# A minibinder for a formylmethanofuran dehydrogenase subunit

A loop lysine, close in sequence to two acidic residues, is the landmark of this site on subunit H of the tungsten-containing formylmethanofuran dehydrogenase from Methanococcus. A 93-residue minibinder addressed the site through its second and third helices. All structures and outcomes here came from calculation, not laboratory measurement.

Target sequence: MPEHILSGIKAVVAINMRKEGKLQREIAEFLEMDRSIISHYLHGRYPSDKVMRVSEEIISLPKEHGIPLITSLGDNKQITKKLIERIYNITISIDMEKCIACGKCLECEYGAISVYSEDIGISIDREKCILCCKCVSECPVGALKIVK

Starting binder: GPRDERALRRFERMVRREVRKFDRRLKRKLKKAPPKDRELVVYQESAEQRQRFVAVLRELGLSEDVRDRGIRATNREVKRVGRRYMREVRRQQ

Computed backbone of the complex, before any changes:
Amino acid sequence: MPEHILSGIKAVVAINMRKEGKLQREIAEFLEMDRSIISHYLHGRYPSDKVMRVSEEIISLPKEHGIPLITSLGDNKQITKKLIERIYNITISIDMEKCIACGKCLECEYGAISVYSEDIGISIDREKCILCCKCVSECPVGALKIVK
Amino acid sequence: GPRDERALRRFERMVRREVRKFDRRLKRKLKKAPPKDRELVVYQESAEQRQRFVAVLRELGLSEDVRDRGIRATNREVKRVGRRYMREVRRQQ
Repeated sequence: MPEHILSGIKAVVAINMRKEGKLQREIAEFLEMDRSIISHYLHGRYPSDKVMRVSEEIISLPKEHGIPLITSLGDNKQITKKLIERIYNITISIDMEKCIACGKCLECEYGAISVYSEDIGISIDREKCILCCKCVSECPVGALKIVK
Repeated sequence: GPRDERALRRFERMVRREVRKFDRRLKRKLKKAPPKDRELVVYQESAEQRQRFVAVLRELGLSEDVRDRGIRATNREVKRVGRRYMREVRRQQ
């Protein structure tokens, strides 16, 4: 039931954004959902209590576990990226002093990593990056890092 | 500890010898390469040399902080040589 869990995570995020003072319109725009669906979530018409509890547990996982789970829950990786950004407040950085140009991260299936010829290293296209963080876990020297 | 530091010092002596070899090898390869390929030769040779140094360094079983110091130091040495050749190659174009 991945679709229900993804909806649960979206609902938790929507509720939290509302608590921070975001307008329903702003929340709907961020999540790319109809305002009516956001209104339903904020008035208790969210997925079941059981789904909401599981969603909270997923969001509470350490990012090393939560990010792969959230990434896998949806086909629209730009949406899962937005959820990951909101939940963890992270980006990926490159420590160029540690990069050995081995090319492992160029296997990124979203094409987000390319050769940066002027510094004999790599660069990240942040629009293409979906924050799945696979490249971080696979870097042999720890040059790619998750940062806040 | 002291054992890791001694191993790193031995490794650094080897790096000094190997960087001189890398310099000579890159010079030879650049003379043979068509001008259009020379930037790529500098990039590839530099990357391969960094990877060789890291492979040796990892075999030493050093603590993470000592190993990271070694990675940064050897990367700097290889990059210094590679940047010098890259500037020369770009001047010729």

Each variant was built on the baseline, the best design up to that point, and compared with it.

## The loop around target Lys98 and Ile100

The first variant combined Arg50→Ala, Gln51→Lys, Ile71→Trp and Asn75→Trp. Binder Arg50, Gln51 and Asn75 had hydrogen-bonded to the target's backbone, while Ile71 rested against target Lys98 and Val141. It came out far behind in the prediction, with no reliable binding pose. Lost hydrogen bonds or crowding by the tryptophans may have contributed.

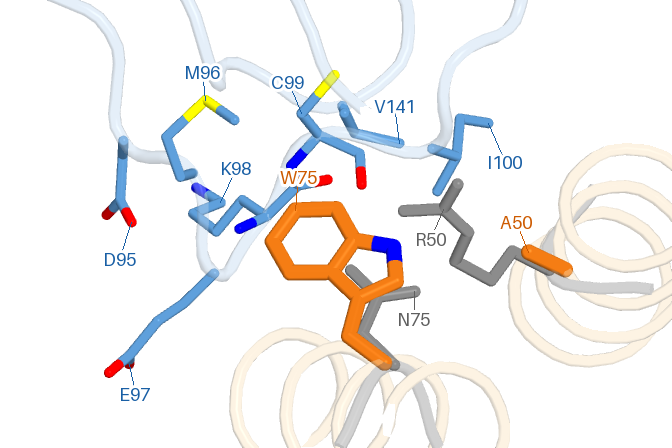
Asn75→Trp and Arg50→Ala overlaid on the baseline pose near target Glu97 to Ile100, with old side chains gray, new ones orange and target residues blue. The close-ups each come from a single predicted structure, whose polar contacts are dashed; the description keeps to bonds found in a majority of the models.

Tyr43→Ile and Val54→Tyr altered helix 2, where Tyr43 had touched target Val115 and Ile120, and Val54 had touched target Ile100. The pair was predicted to bind more tightly and became the baseline. Ile43 retained only Ile120, but Tyr54 spanned Ile100 and Val141. Wider coverage of that hydrophobic patch was a plausible cause, although neither substitution was tested alone.

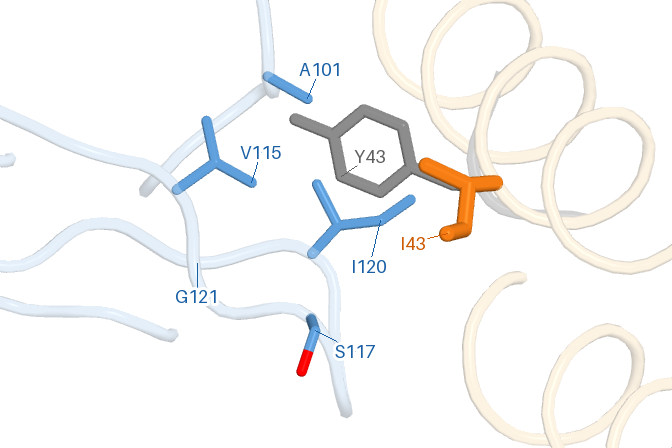
Tyr43→Ile beside target Val115 and Ile120.

Next came Arg50→Ala, Tyr54→Phe, Asp68→Tyr and Arg90→Ile. Arg50 now hydrogen-bonded to the backbone of target Cys99, Tyr54 covered the hydrophobic patch, Asp68 formed a salt bridge with target Lys98, and Arg90 grazed target Ser117 and Glu118. Predicted binding was much weaker. Phe54 still covered the patch, but the hydrogen bond and salt bridge were gone, and Ala50 could not reach target Ile120. These losses probably outweighed the contacts gained.

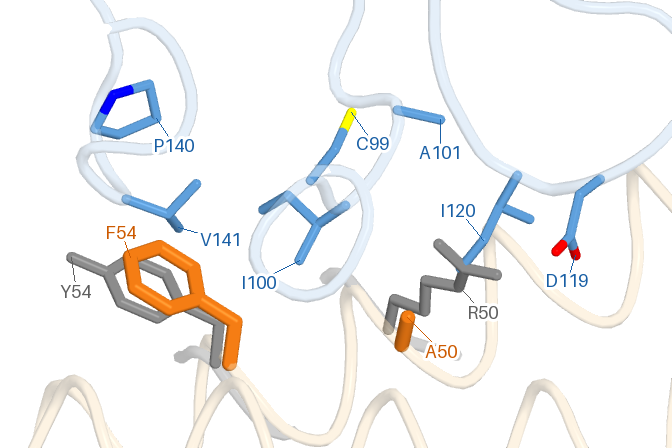
Arg50→Ala and Tyr54→Phe near target Ile100, Ile120 and Val141.

Ile71→Lys and Arg72→His replaced the helix 3 residues that met target Lys98 and Val141 and, through Arg72, paired with target Asp95 and Glu97. The prediction put this variant far behind and yielded no dependable pose. Lysine may have been repelled by Lys98, while the shorter, mostly neutral histidine was poorly suited to the acidic pair.

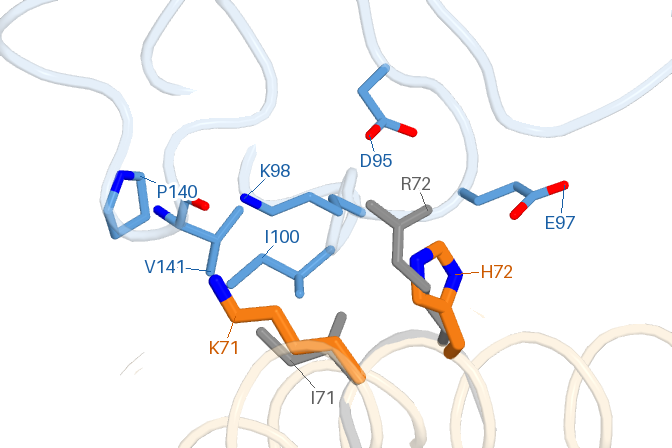
Arg72→His and Ile71→Lys overlaid on the baseline pose near target Asp95, Glu97 and Lys98.

## Helix 2 beside target Ala101 and Ile120

Ile43→Met was paired with Ala47→Trp. Ile43 had leaned on target Ile120, and Ala47 had only brushed the target nearby. This variant was predicted to bind more weakly. Trp47 reached target Ala101, Gly121 and Ile122, and Met43 met Ser117, but binder Arg50 and Gln51 lost contact with target Ile100 and Cys102, respectively. The large ring may have gained surface at its neighbors' expense.

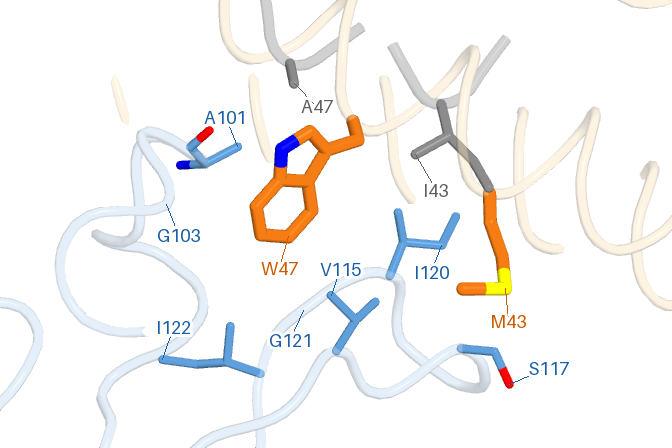
Ala47→Trp and Ile43→Met near target Ala101, Ser117 and Ile120 to Ile122.

Another variant carried Ser46→Arg, Arg50→Met, Gln51→Ile and Asn75→Val. Ser46 had scarcely reached target Ile120; the others had hydrogen-bonded to the target backbone between Glu97 and Ala101. It fell far behind in the prediction. Arg46 found target Asp119, and Met50 and Val75 made nonpolar contacts, but Ile51 hardly engaged. Giving up the loop's hydrogen bonds at all these positions together may have cost too much.

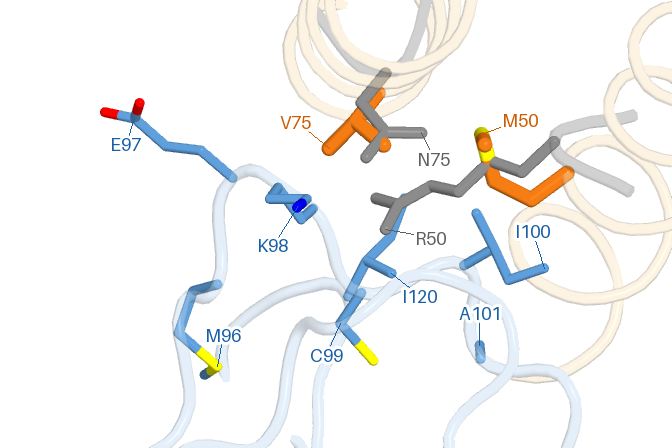
Arg50→Met and Asn75→Val along target Glu97 to Ile100 and Ile120.

## The charged face of helix 3

Asp68→His and Lys79→Arg changed the partner of target Lys98 and a residue lying loosely beside target Asp119. Much weaker binding was predicted, and no convincing pose emerged. Since the second substitution preserved charge, losing the salt bridge was the likelier cause.

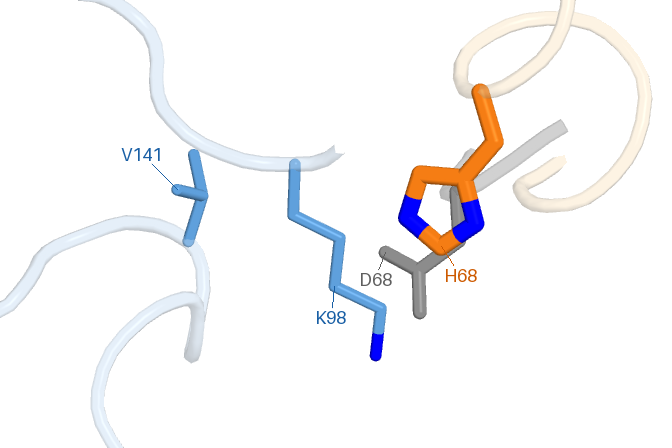
Asp68→His near target Lys98 and Val141.

Ser46→Phe, Arg50→Leu, Arg67→Ser and Lys79→Asn were tried together. Ser46 and Lys79 had been marginal contacts, whereas Arg50 and Arg67 had hydrogen-bonded to the backbone of target Cys99 and Val141, respectively. The variant came out far behind in the prediction. Without a trustworthy pose, contacts could not explain why, though serine should have relieved Arg67's repulsion with target Lys98.

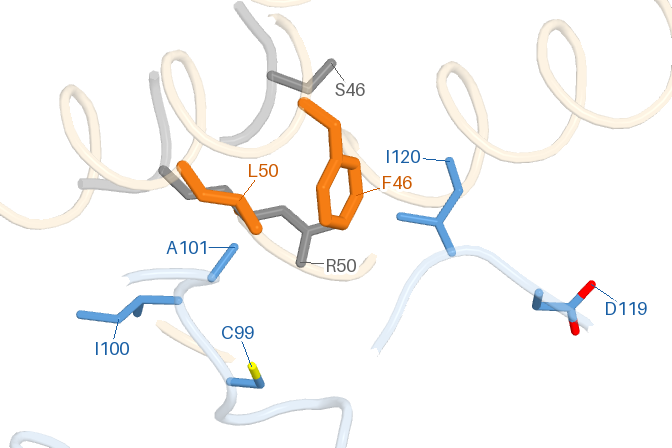
Arg50→Leu and Ser46→Phe near target Ile100 and Ile120.

Ile71→Met, Arg72→Lys, Lys79→Asn and Arg83→Lys all lay on helix 3. Ile71 had touched target Lys98 and Val141, Arg72 had bridged Asp95 and Glu97, Lys79 had grazed Asp119, and Arg83 had paired with it. This set was predicted to bind far more weakly. Met71 added target Ile100, but Lys72 kept only the Asp95 salt bridge and Lys83 formed none, although binder Arg76 picked up Glu97. Lysine apparently could not reproduce the reach and broad charged tip of arginine here.

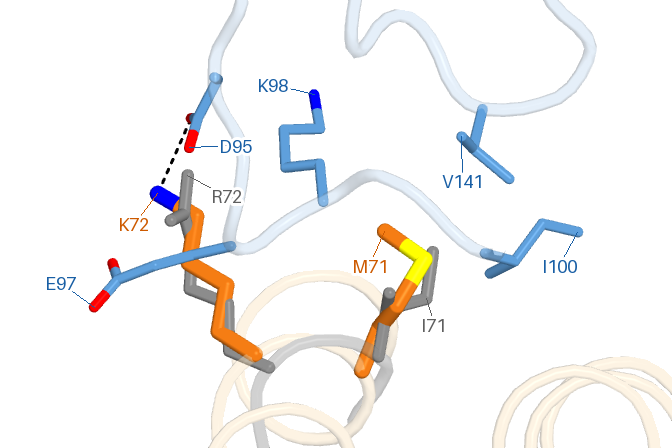
Arg72→Lys and Ile71→Met near target Asp95, Glu97, Lys98 and Ile100.

## Both helices across the target loops

Ala47→Trp returned with Asp68→Gln, replacing a slight contact near target Ala101 and the salt bridge to target Lys98. The result lay far behind in the prediction and lacked a credible pose. Because the earlier Trp47 variant had still docked, neutralizing Asp68 may have added to the damage.

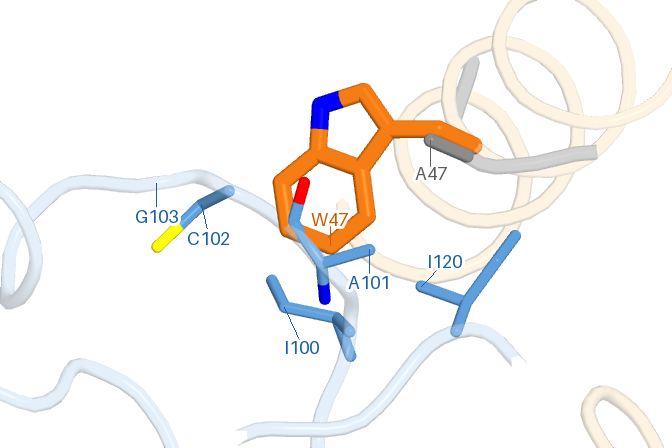
Ala47→Trp overlaid on the baseline pose near target Ala101 and Ile120.

The next substitutions were Gln51→Met, Tyr54→Phe, Asn75→Arg and Lys79→Arg. Gln51 and Asn75 had bonded to the target loop's backbone, Tyr54 had covered target Ile100 and Val141, and Lys79 had skimmed Asp119. Predicted binding weakened sharply, with no settled pose. Methionine could not supply Gln51's hydrogen bond, and Arg75 may have been too large or too positive beside target Lys98.

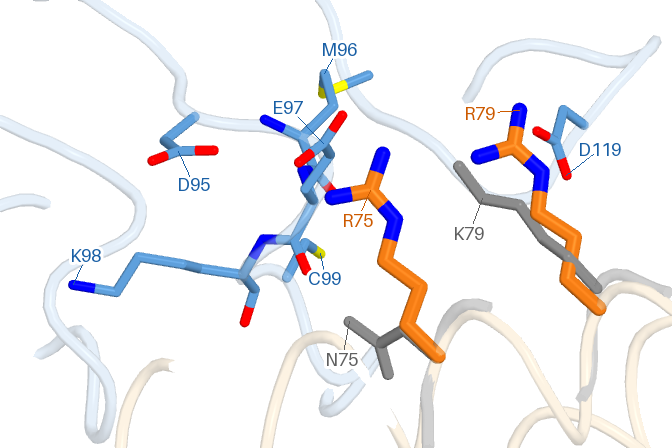
Asn75→Arg and Lys79→Arg overlaid on the baseline pose near target Glu97, Lys98 and Asp119.

Ile43→Phe, Arg50→Met, Asn75→Val and Arg90→Lys followed. Ile43 had touched only target Ile120, Arg50 and Asn75 had bonded to the loop backbone, and Arg90 had made little contact. This variant came out ahead in the prediction, and all four substitutions entered the baseline. Phe43 spread across target Ala101, Val115, Ser117, Ile120 and Gly121, while Lys90 hydrogen-bonded to Ser117 and paired with Glu118. Met50 lay against Ile100, and Val75 against Glu97 and Lys98. Those two had also appeared in a losing variant, so context mattered: Phe43, Lys90 or the retained Gln51 may have made the difference.

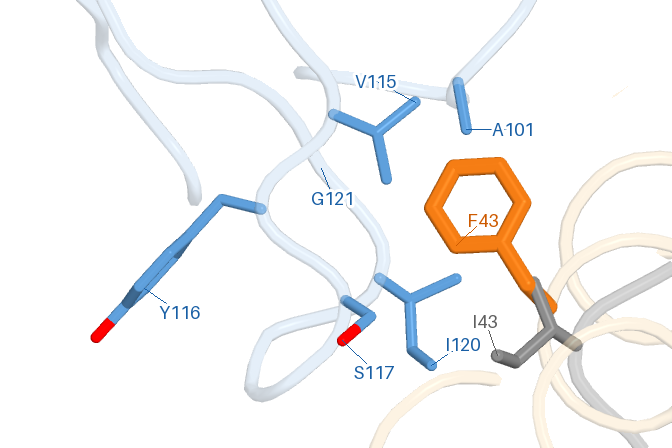
Ile43→Phe among target Ala101, Val115, Ser117, Ile120 and Gly121.

Asp68→Arg and Ile71→Thr changed two residues touching target Lys98. The pair was predicted to bind more weakly. Thr71 kept its neighbors, Lys98 and Val141, but Arg68 placed a positive charge beside the lysine, probably turning attraction into repulsion.

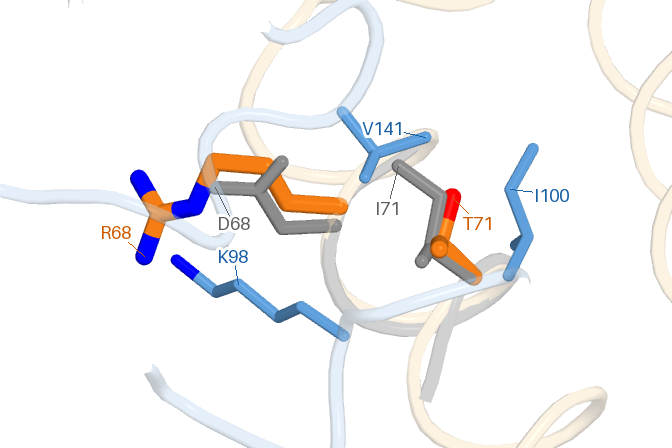
Ile71→Thr and Asp68→Arg near target Lys98 and Val141.

Glu39→Lys, Phe43→Ser, Asp68→Ala and Ile71→Val affected both helices. Glu39 had touched target Ser117, Phe43 the surface around Ile120, and Asp68 and Ile71 the side chain of Lys98. The prediction left this variant far behind, with no reliable pose. The smaller side chains probably stripped packing from both regions while also removing the salt bridge.

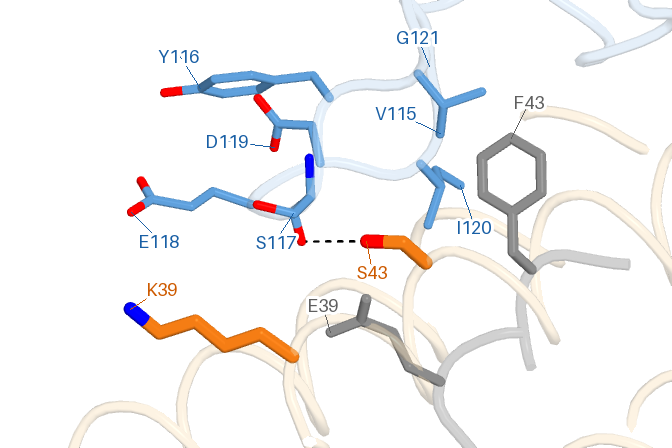
Phe43→Ser and Glu39→Lys near target Val115, Ser117 and Ile120.

Glu39→Leu, Met50→Tyr, Asp68→Ser and Lys79→Tyr replaced contacts with target Ser117, Ile100 and Lys98, along with Lys79's hydrogen bonds to the backbone of Met96, Asp119 and Ile120. Far weaker binding was predicted, again without a dependable pose. Lost polar contacts and the bulk of the tyrosines were both possible causes.

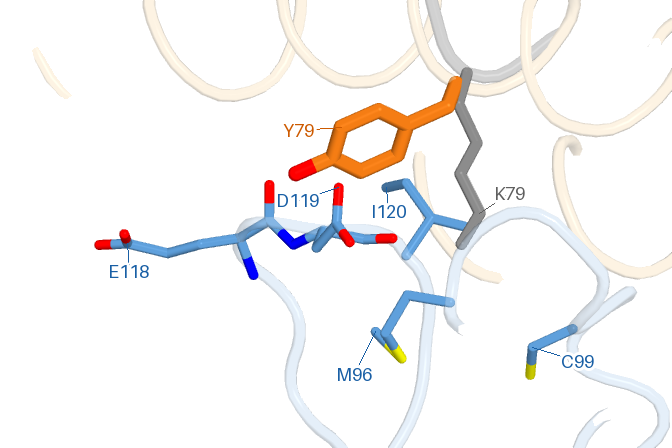
Lys79→Tyr overlaid on the baseline pose near target Met96, Asp119 and Ile120.

## The whole interface

The best design carried Tyr43→Phe, Arg50→Met, Val54→Tyr, Asn75→Val and Arg90→Lys relative to the start. It came out far ahead of that design in the prediction, with a confidently modelled interface.

Final binder: GPRDERALRRFERMVRREVRKFDRRLKRKLKKAPPKDRELVVFQESAEQMQRFYAVLRELGLSEDVRDRGIRATVREVKRVGRRYMREVKRQQ

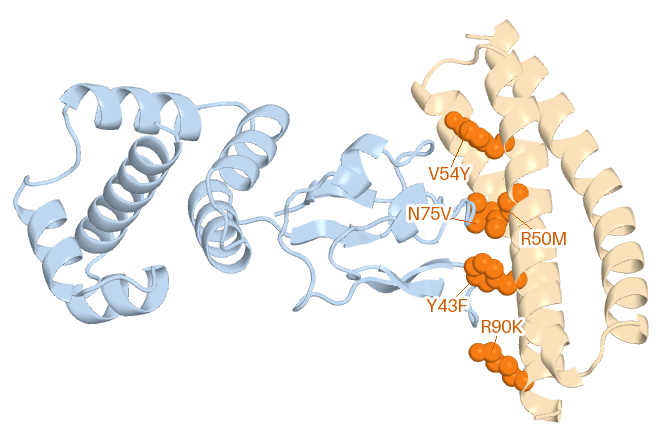
The final complex, with the target pale blue, the binder pale orange and side chains differing from the start shown as orange spheres.

On binder helix 2, the predictions favored aromatic coverage: Phe43 over target Val115 and Ile120, and Tyr54 over Ile100 and Val141. Between them, they favored a small residue at 47 and Gln51 bonded to the backbone of target Ala101. Nonpolar Met50, like Val75 on helix 3, suited some combinations only.

On helix 3, they favored Asp68 and hydrophobic Ile71 against target Lys98, Arg72 against Asp95 and Glu97, Lys79 against the loop backbones, Arg83 against Asp119, and Lys90 against Glu118. Because substitutions always came in groups, these preferences remained inferences. The predictions argued against removing the negative charge at 68, placing a positive one at 68 or 71, exchanging arginine for lysine at 72 and 83, and putting tryptophan at 47.